# Substitutions in a nanobody against an EthD domain-containing protein

The target was an EthD domain-containing protein from Sphingomonadales.

Target sequence: MQIKVIYCLTRKEGISRDSFQTYWRGRHAGLVKERAEAIGMVRYVQSHSYDTAMNGAMAAARGGLDGYDGVMEGWWDSEEQAMAALTSPEGQKAMADLLDDEGEFIDFARSPIFMTHEHVIC

Starting nanobody (VHH), numbered sequentially along the chain: QVQLQESGGGLVQAGGSLRLSCAASGSIANAFYNGWYRQAPGKQRELVAVIMGTRTSYADSVKGRFTISRDNAKNTVYLQMDSLRPEDTAVYYCNAFVLTRKAENYWGQGTQVTVSS

Backbone model:
């Protein structure tokens, strides 16, 4: 069964959303391209939040929280395929490199990351 | 922060069983995965078994004979080794790969397993 990681990103204190998104799409995305095979990730997508009155309205309608600066999604073909890649020496090194770079622009404490099973409804 | 200590190794006849234990001095509940590796004389260290959450994976040479498990309440990882063969003779190392703010790889000192024919 295909699995997907979702990473809801909050930028580090002291940087603008623009600086965060520029680093994310530029330097960090480049690193992901270099490391994706080693971690076995078969698809990687960045969704960059942007300013629109709709954000406030959608949140207010639900009494909800402020949104994130972006959302990352990564896919594996199965848990077994992910486990094989992530437990390899190359996968360990790649995870270490990616986590280190995330520390340059992501506020870890306010950025939830979790595994999901995707169900296509429409 | 995490210290690992293996136990349960020893000498056993072919066809016998051993259970290795790996006691951790930190919470292994925070480990991204736990593993058992082995190194036979004159060979490179190889992965034997890994547990990530509730999922397990095994080297082909031990599938159906070895079982890895984790007991978070006892802060211990186990390797149950059944139907042992002389080829299983090696020093066995337990491992914890921890992702906190950095990726950290912890190893035990190793325990000798010797399988006589």

All structures and effects on binding were predicted by computation, and none was measured.

(1) It would seem that M52G left predicted affinity for the target lower. Met52, in the binder's CDR2, had rested against target Met83, and with glycine the complex could not be modelled with confidence. The loss of a flexible hydrophobic partner for Met83 was a plausible cause. The starting design remained the running best.

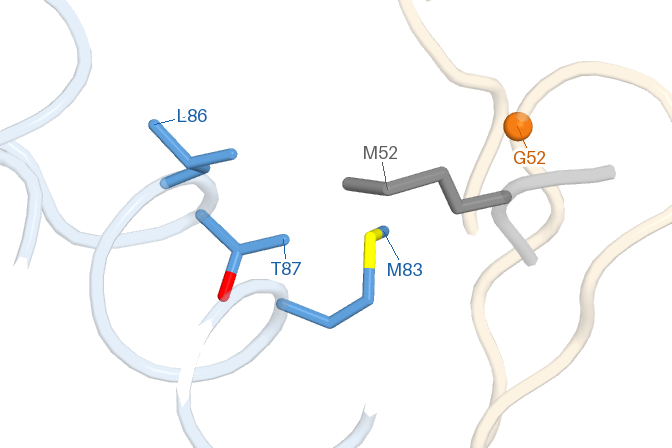
M52G with target Met83, Leu86 and Thr87, showing the old side chain in gray, the new residue in orange and the target's residues in blue. Each close-up shows one of several predicted models, with close polar atoms joined by dashes; the description keeps to bonds found in a majority of the models.

(2) In comparison to the running best, the mutant carrying Y33F showed a large gain in predicted affinity. In CDR1, Tyr33 had lain against target Thr87 and Gln92 and hydrogen-bonded to the latter. Phe33 kept the packing without the bond, suggesting that the ring suited this site while the hydroxyl cost more, perhaps in desolvation, than it returned. Y33F was carried forward.

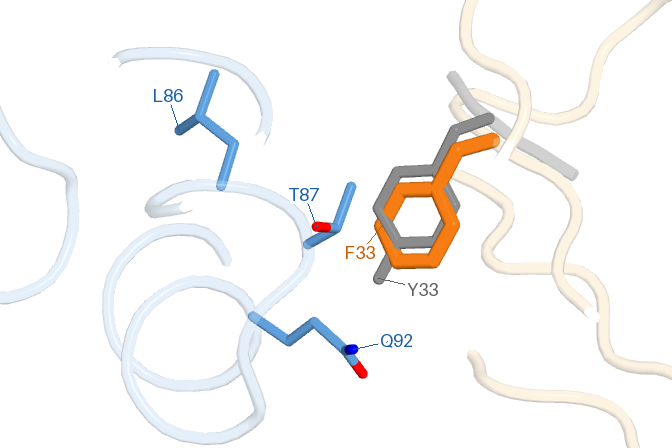
Y33F with target Leu86, Thr87 and Gln92.

(3) For L99G, the prediction was reduced binding. The binder's Leu99, in CDR3, had packed against the target's own Leu99, which glycine scarcely reached. Binder Phe32 also lost contact with target Leu86. Both changes pointed to poorer hydrophobic packing, and the substitution was dropped.

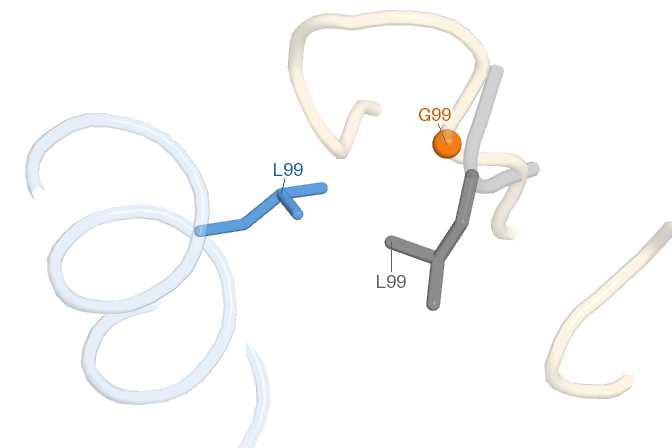
L99G in the binder, with the target's Leu99.

(4) F33P appeared to leave predicted affinity far lower. Where binder Phe33 had covered target Thr87 and Gln92, the proline mutant gave no reliable bound arrangement. Proline removed the aromatic ring and may also have distorted the CDR1 backbone. Phe33 was retained.

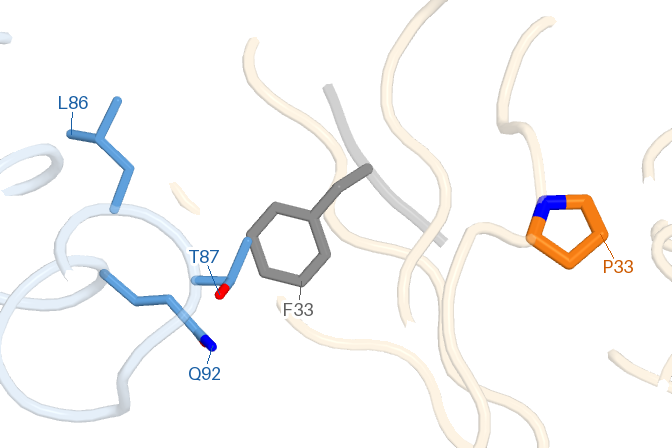
F33P laid onto the earlier design's pose, with target Leu86, Thr87 and Gln92.

(5) Relative to the running best, the F97Q mutant showed a large loss of computed affinity. Phe97 in CDR3 had sat against target Gln92 and Met95, whereas the mutant could not be placed confidently. A flexible polar amide was probably a poor replacement for a broad nonpolar ring beside methionine, and it was not kept.

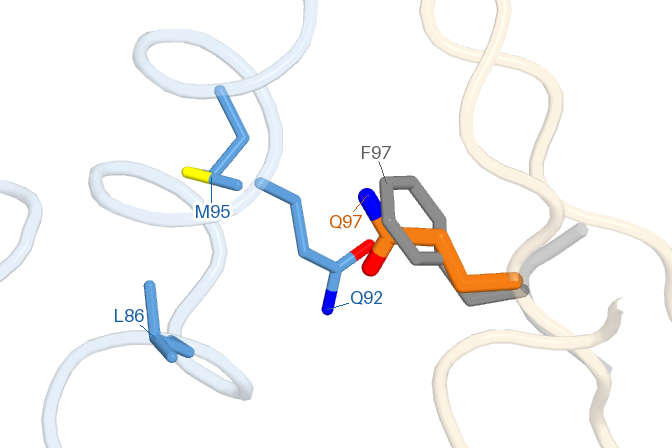
F97Q with target Leu86, Gln92 and Met95.

(6) The prediction for I51Y was essentially unchanged binding. Isoleucine and tyrosine at this CDR2 position each only grazed target Met83, consistent with a minor role at the interface. A new contact between binder Leu99 and target Met95 brought no evident benefit, and the running best stood.

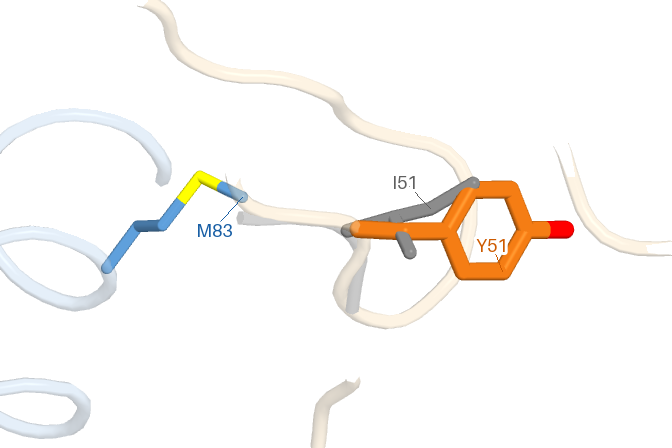
I51Y with target Met83.

(7) L99Y seemed to leave modelled affinity about where it was. Tyrosine preserved this CDR3 position's contact with target Leu99 and extended to target Met95. Leucine apparently already supplied the useful hydrophobic bulk, and it stayed in the binder.

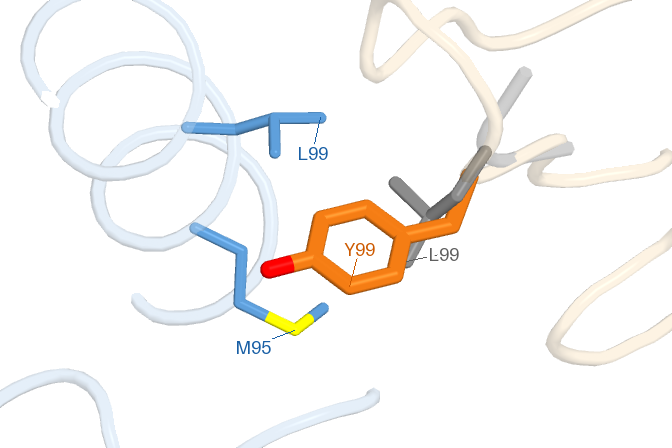
L99Y with target Met95 and Leu99.

(8) Against the running best, the binder carrying L99P showed a steep fall in predicted affinity. The leucine pairing with target Leu99 was removed, and no dependable model of the complex emerged. Because glycine had done less harm, proline's restriction of the CDR3 backbone probably added to the cost. The mutant was discarded.

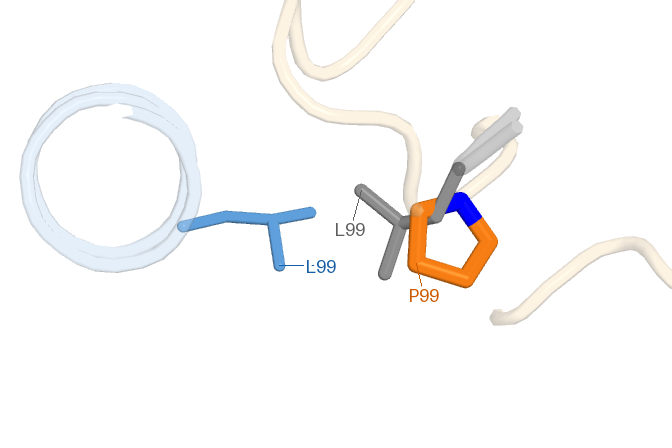
L99P in the binder, with the target's Leu99.

(9) For S57R, the computed effect was enhanced binding. Ser57 in CDR2 had contacted target Met83, and arginine reached both Met83 and Ala84. No salt bridge appeared, so the gain more likely came from the longer side chain lying along the helix than from its charge. S57R joined Y33F in the running best.

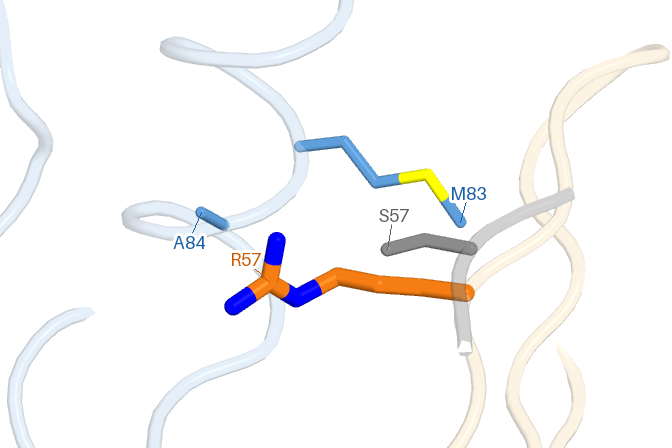
S57R with target Met83 and Ala84.

(10) It appeared that N105A left predicted affinity lower. Alanine in CDR3 still touched target Gln92 but lacked the hydrogen bond made by Asn105. Elsewhere, binder Phe33 gained contact with target Leu86, and binder Tyr37 met target Pro89 and hydrogen-bonded to the backbone of target Thr87. Binder Phe32 and Arg101, however, parted from target Leu86 and Phe108, respectively. Either the missing bond or this wider rearrangement could have been responsible, and Asn105 was kept.

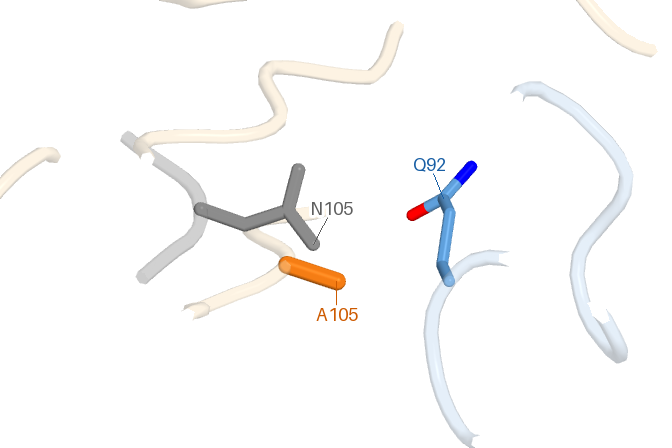
N105A with target Gln92.

(11) Compared with the running best, the R55L mutant showed no clear change in expected affinity. Leucine maintained the CDR2 packing against target Glu79 and Met83 but gave up arginine's salt bridges to target Glu79 and Glu80. Binder Arg101 also lost contact with target Phe108. The charge pairs seemed to contribute little on balance, as is common where water competes for them. The running best kept Arg55.

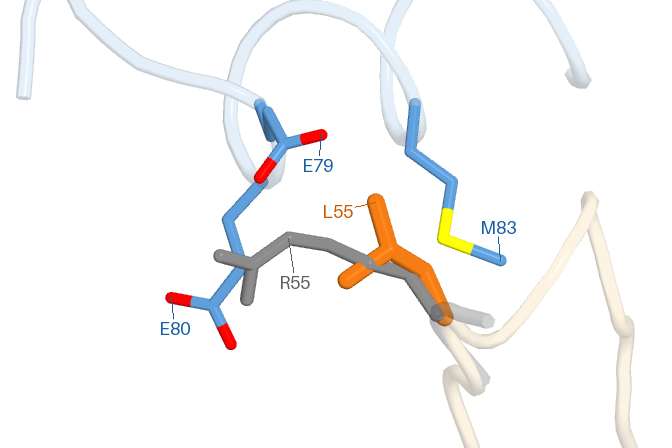
R55L with target Glu79, Glu80 and Met83.

(12) F33I was predicted to reduce binding sharply. Isoleucine in CDR1 held the contact with target Thr87 but not that with Gln92, and binder Phe32 came away from target Leu86. A β-branched side chain apparently fitted poorly in place of the flat ring, despite being hydrophobic. The substitution was not adopted.

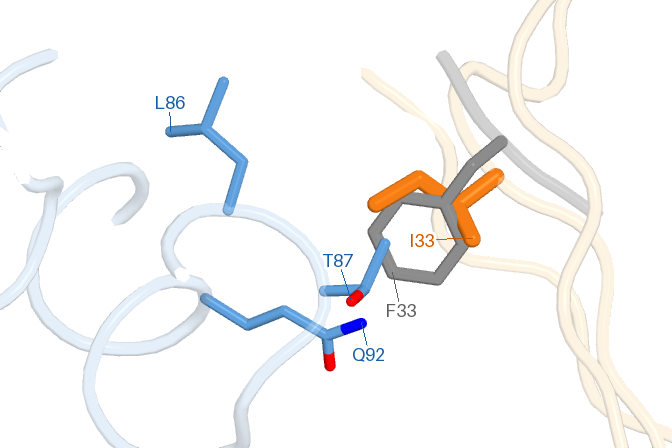
F33I with target Leu86, Thr87 and Gln92.

(13) F33S seemed to leave computed affinity lower. Serine only brushed target Thr87 and Gln92, against which binder Phe33 had packed. The penalty was milder than with isoleucine or proline, suggesting that empty space here was easier to tolerate than an unsuitable shape. Phe33 again stayed.

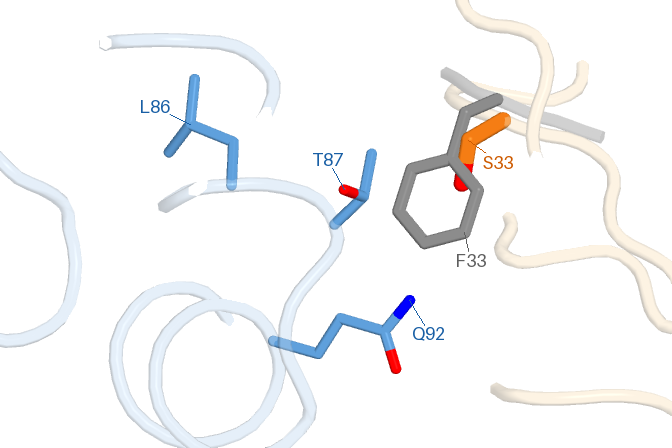
F33S with target Leu86, Thr87 and Gln92.

(14) In comparison to the running best, the binder carrying R101I showed a large loss of predicted affinity. Both arginine and isoleucine at this CDR3 position lay against target Phe108, so the contacts did not explain the result. The mutant was set aside.

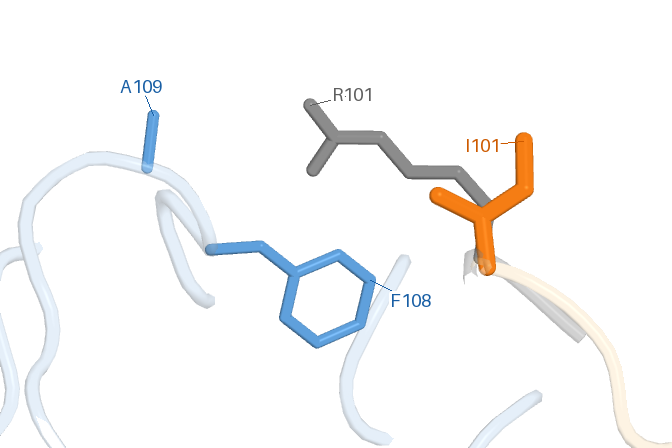
R101I with target Phe108 and Ala109.

(15) For R101W, the prediction was weaker binding, although tryptophan also maintained the contact with target Phe108. Its flat ring may have imitated arginine's planar guanidinium group better than isoleucine did, while still lacking the positive charge that can favor an aromatic partner. The binder retained Arg101.

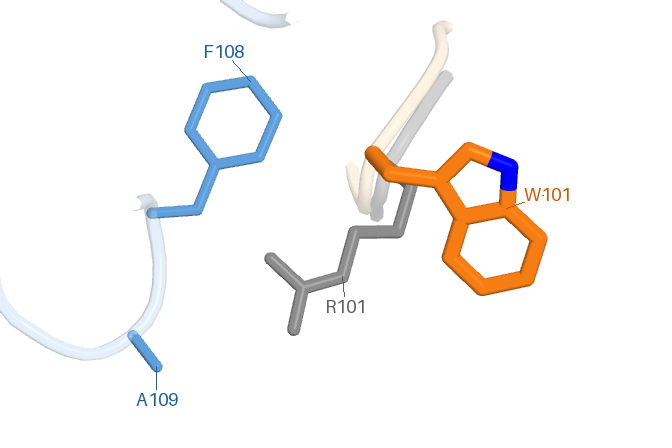
R101W with target Phe108 and Ala109.

(16) It would seem that T100Y left predicted affinity higher. Thr100 in CDR3 had made only marginal contact with target Leu99, and Tyr100 had no consistent partner on the target. The contacts therefore did not account for the gain, though an effect on loop conformation was possible. T100Y was carried forward.

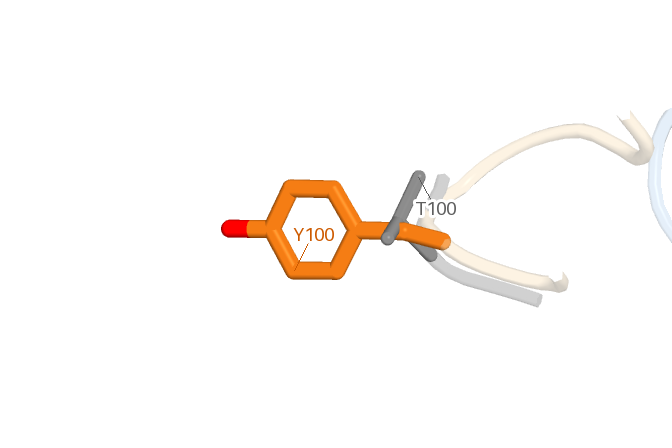
T100Y, with no target residue near enough to be drawn.

The best design overall combined Y33F, S57R and T100Y. It was predicted to bind far better than the starting nanobody, and its interface was modelled with moderate confidence.

Final sequence: QVQLQESGGGLVQAGGSLRLSCAASGSIANAFFNGWYRQAPGKQRELVAVIMGTRTRYADSVKGRFTISRDNAKNTVYLQMDSLRPEDTAVYYCNAFVLYRKAENYWGQGTQVTVSS

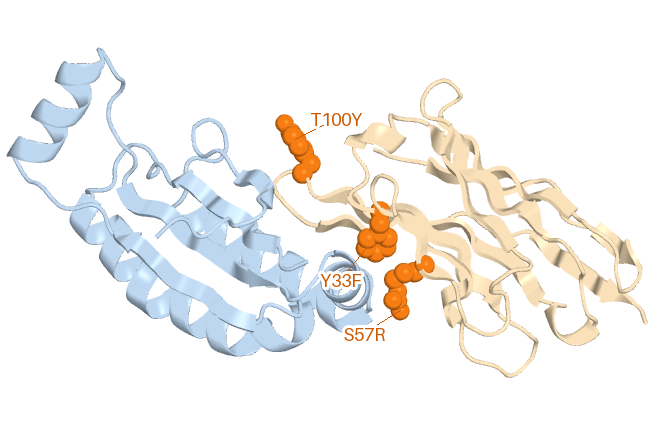
The whole final complex, with the target in pale blue, the binder in pale orange and the side chains changed by Y33F, S57R and T100Y as orange spheres.

The predictions favored a binder that covered the target's helical surface from Met83 to Leu99 with well-fitted, mostly nonpolar side chains. Phenylalanine was preferred at binder position 33, against target Thr87 and Gln92, and at 97, against target Gln92 and Met95. Binder Met52 and the long Arg57 suited the patch around target Met83, while either leucine or tyrosine at binder position 99 served against target Leu99. Among the binder's polar residues, the predictions also favored Arg101 beside target Phe108 and Asn105 as a hydrogen-bonding partner for target Gln92. Binder Tyr100 helped without a steady contact, and positions 51 and 55 each tolerated the one replacement tried.

The binder changes to avoid, according to the predictions, were proline at 33 or 99, glycine at 52 or 99, tyrosine, isoleucine or serine at 33, glutamine at 97, alanine at 105, and isoleucine or tryptophan in place of Arg101.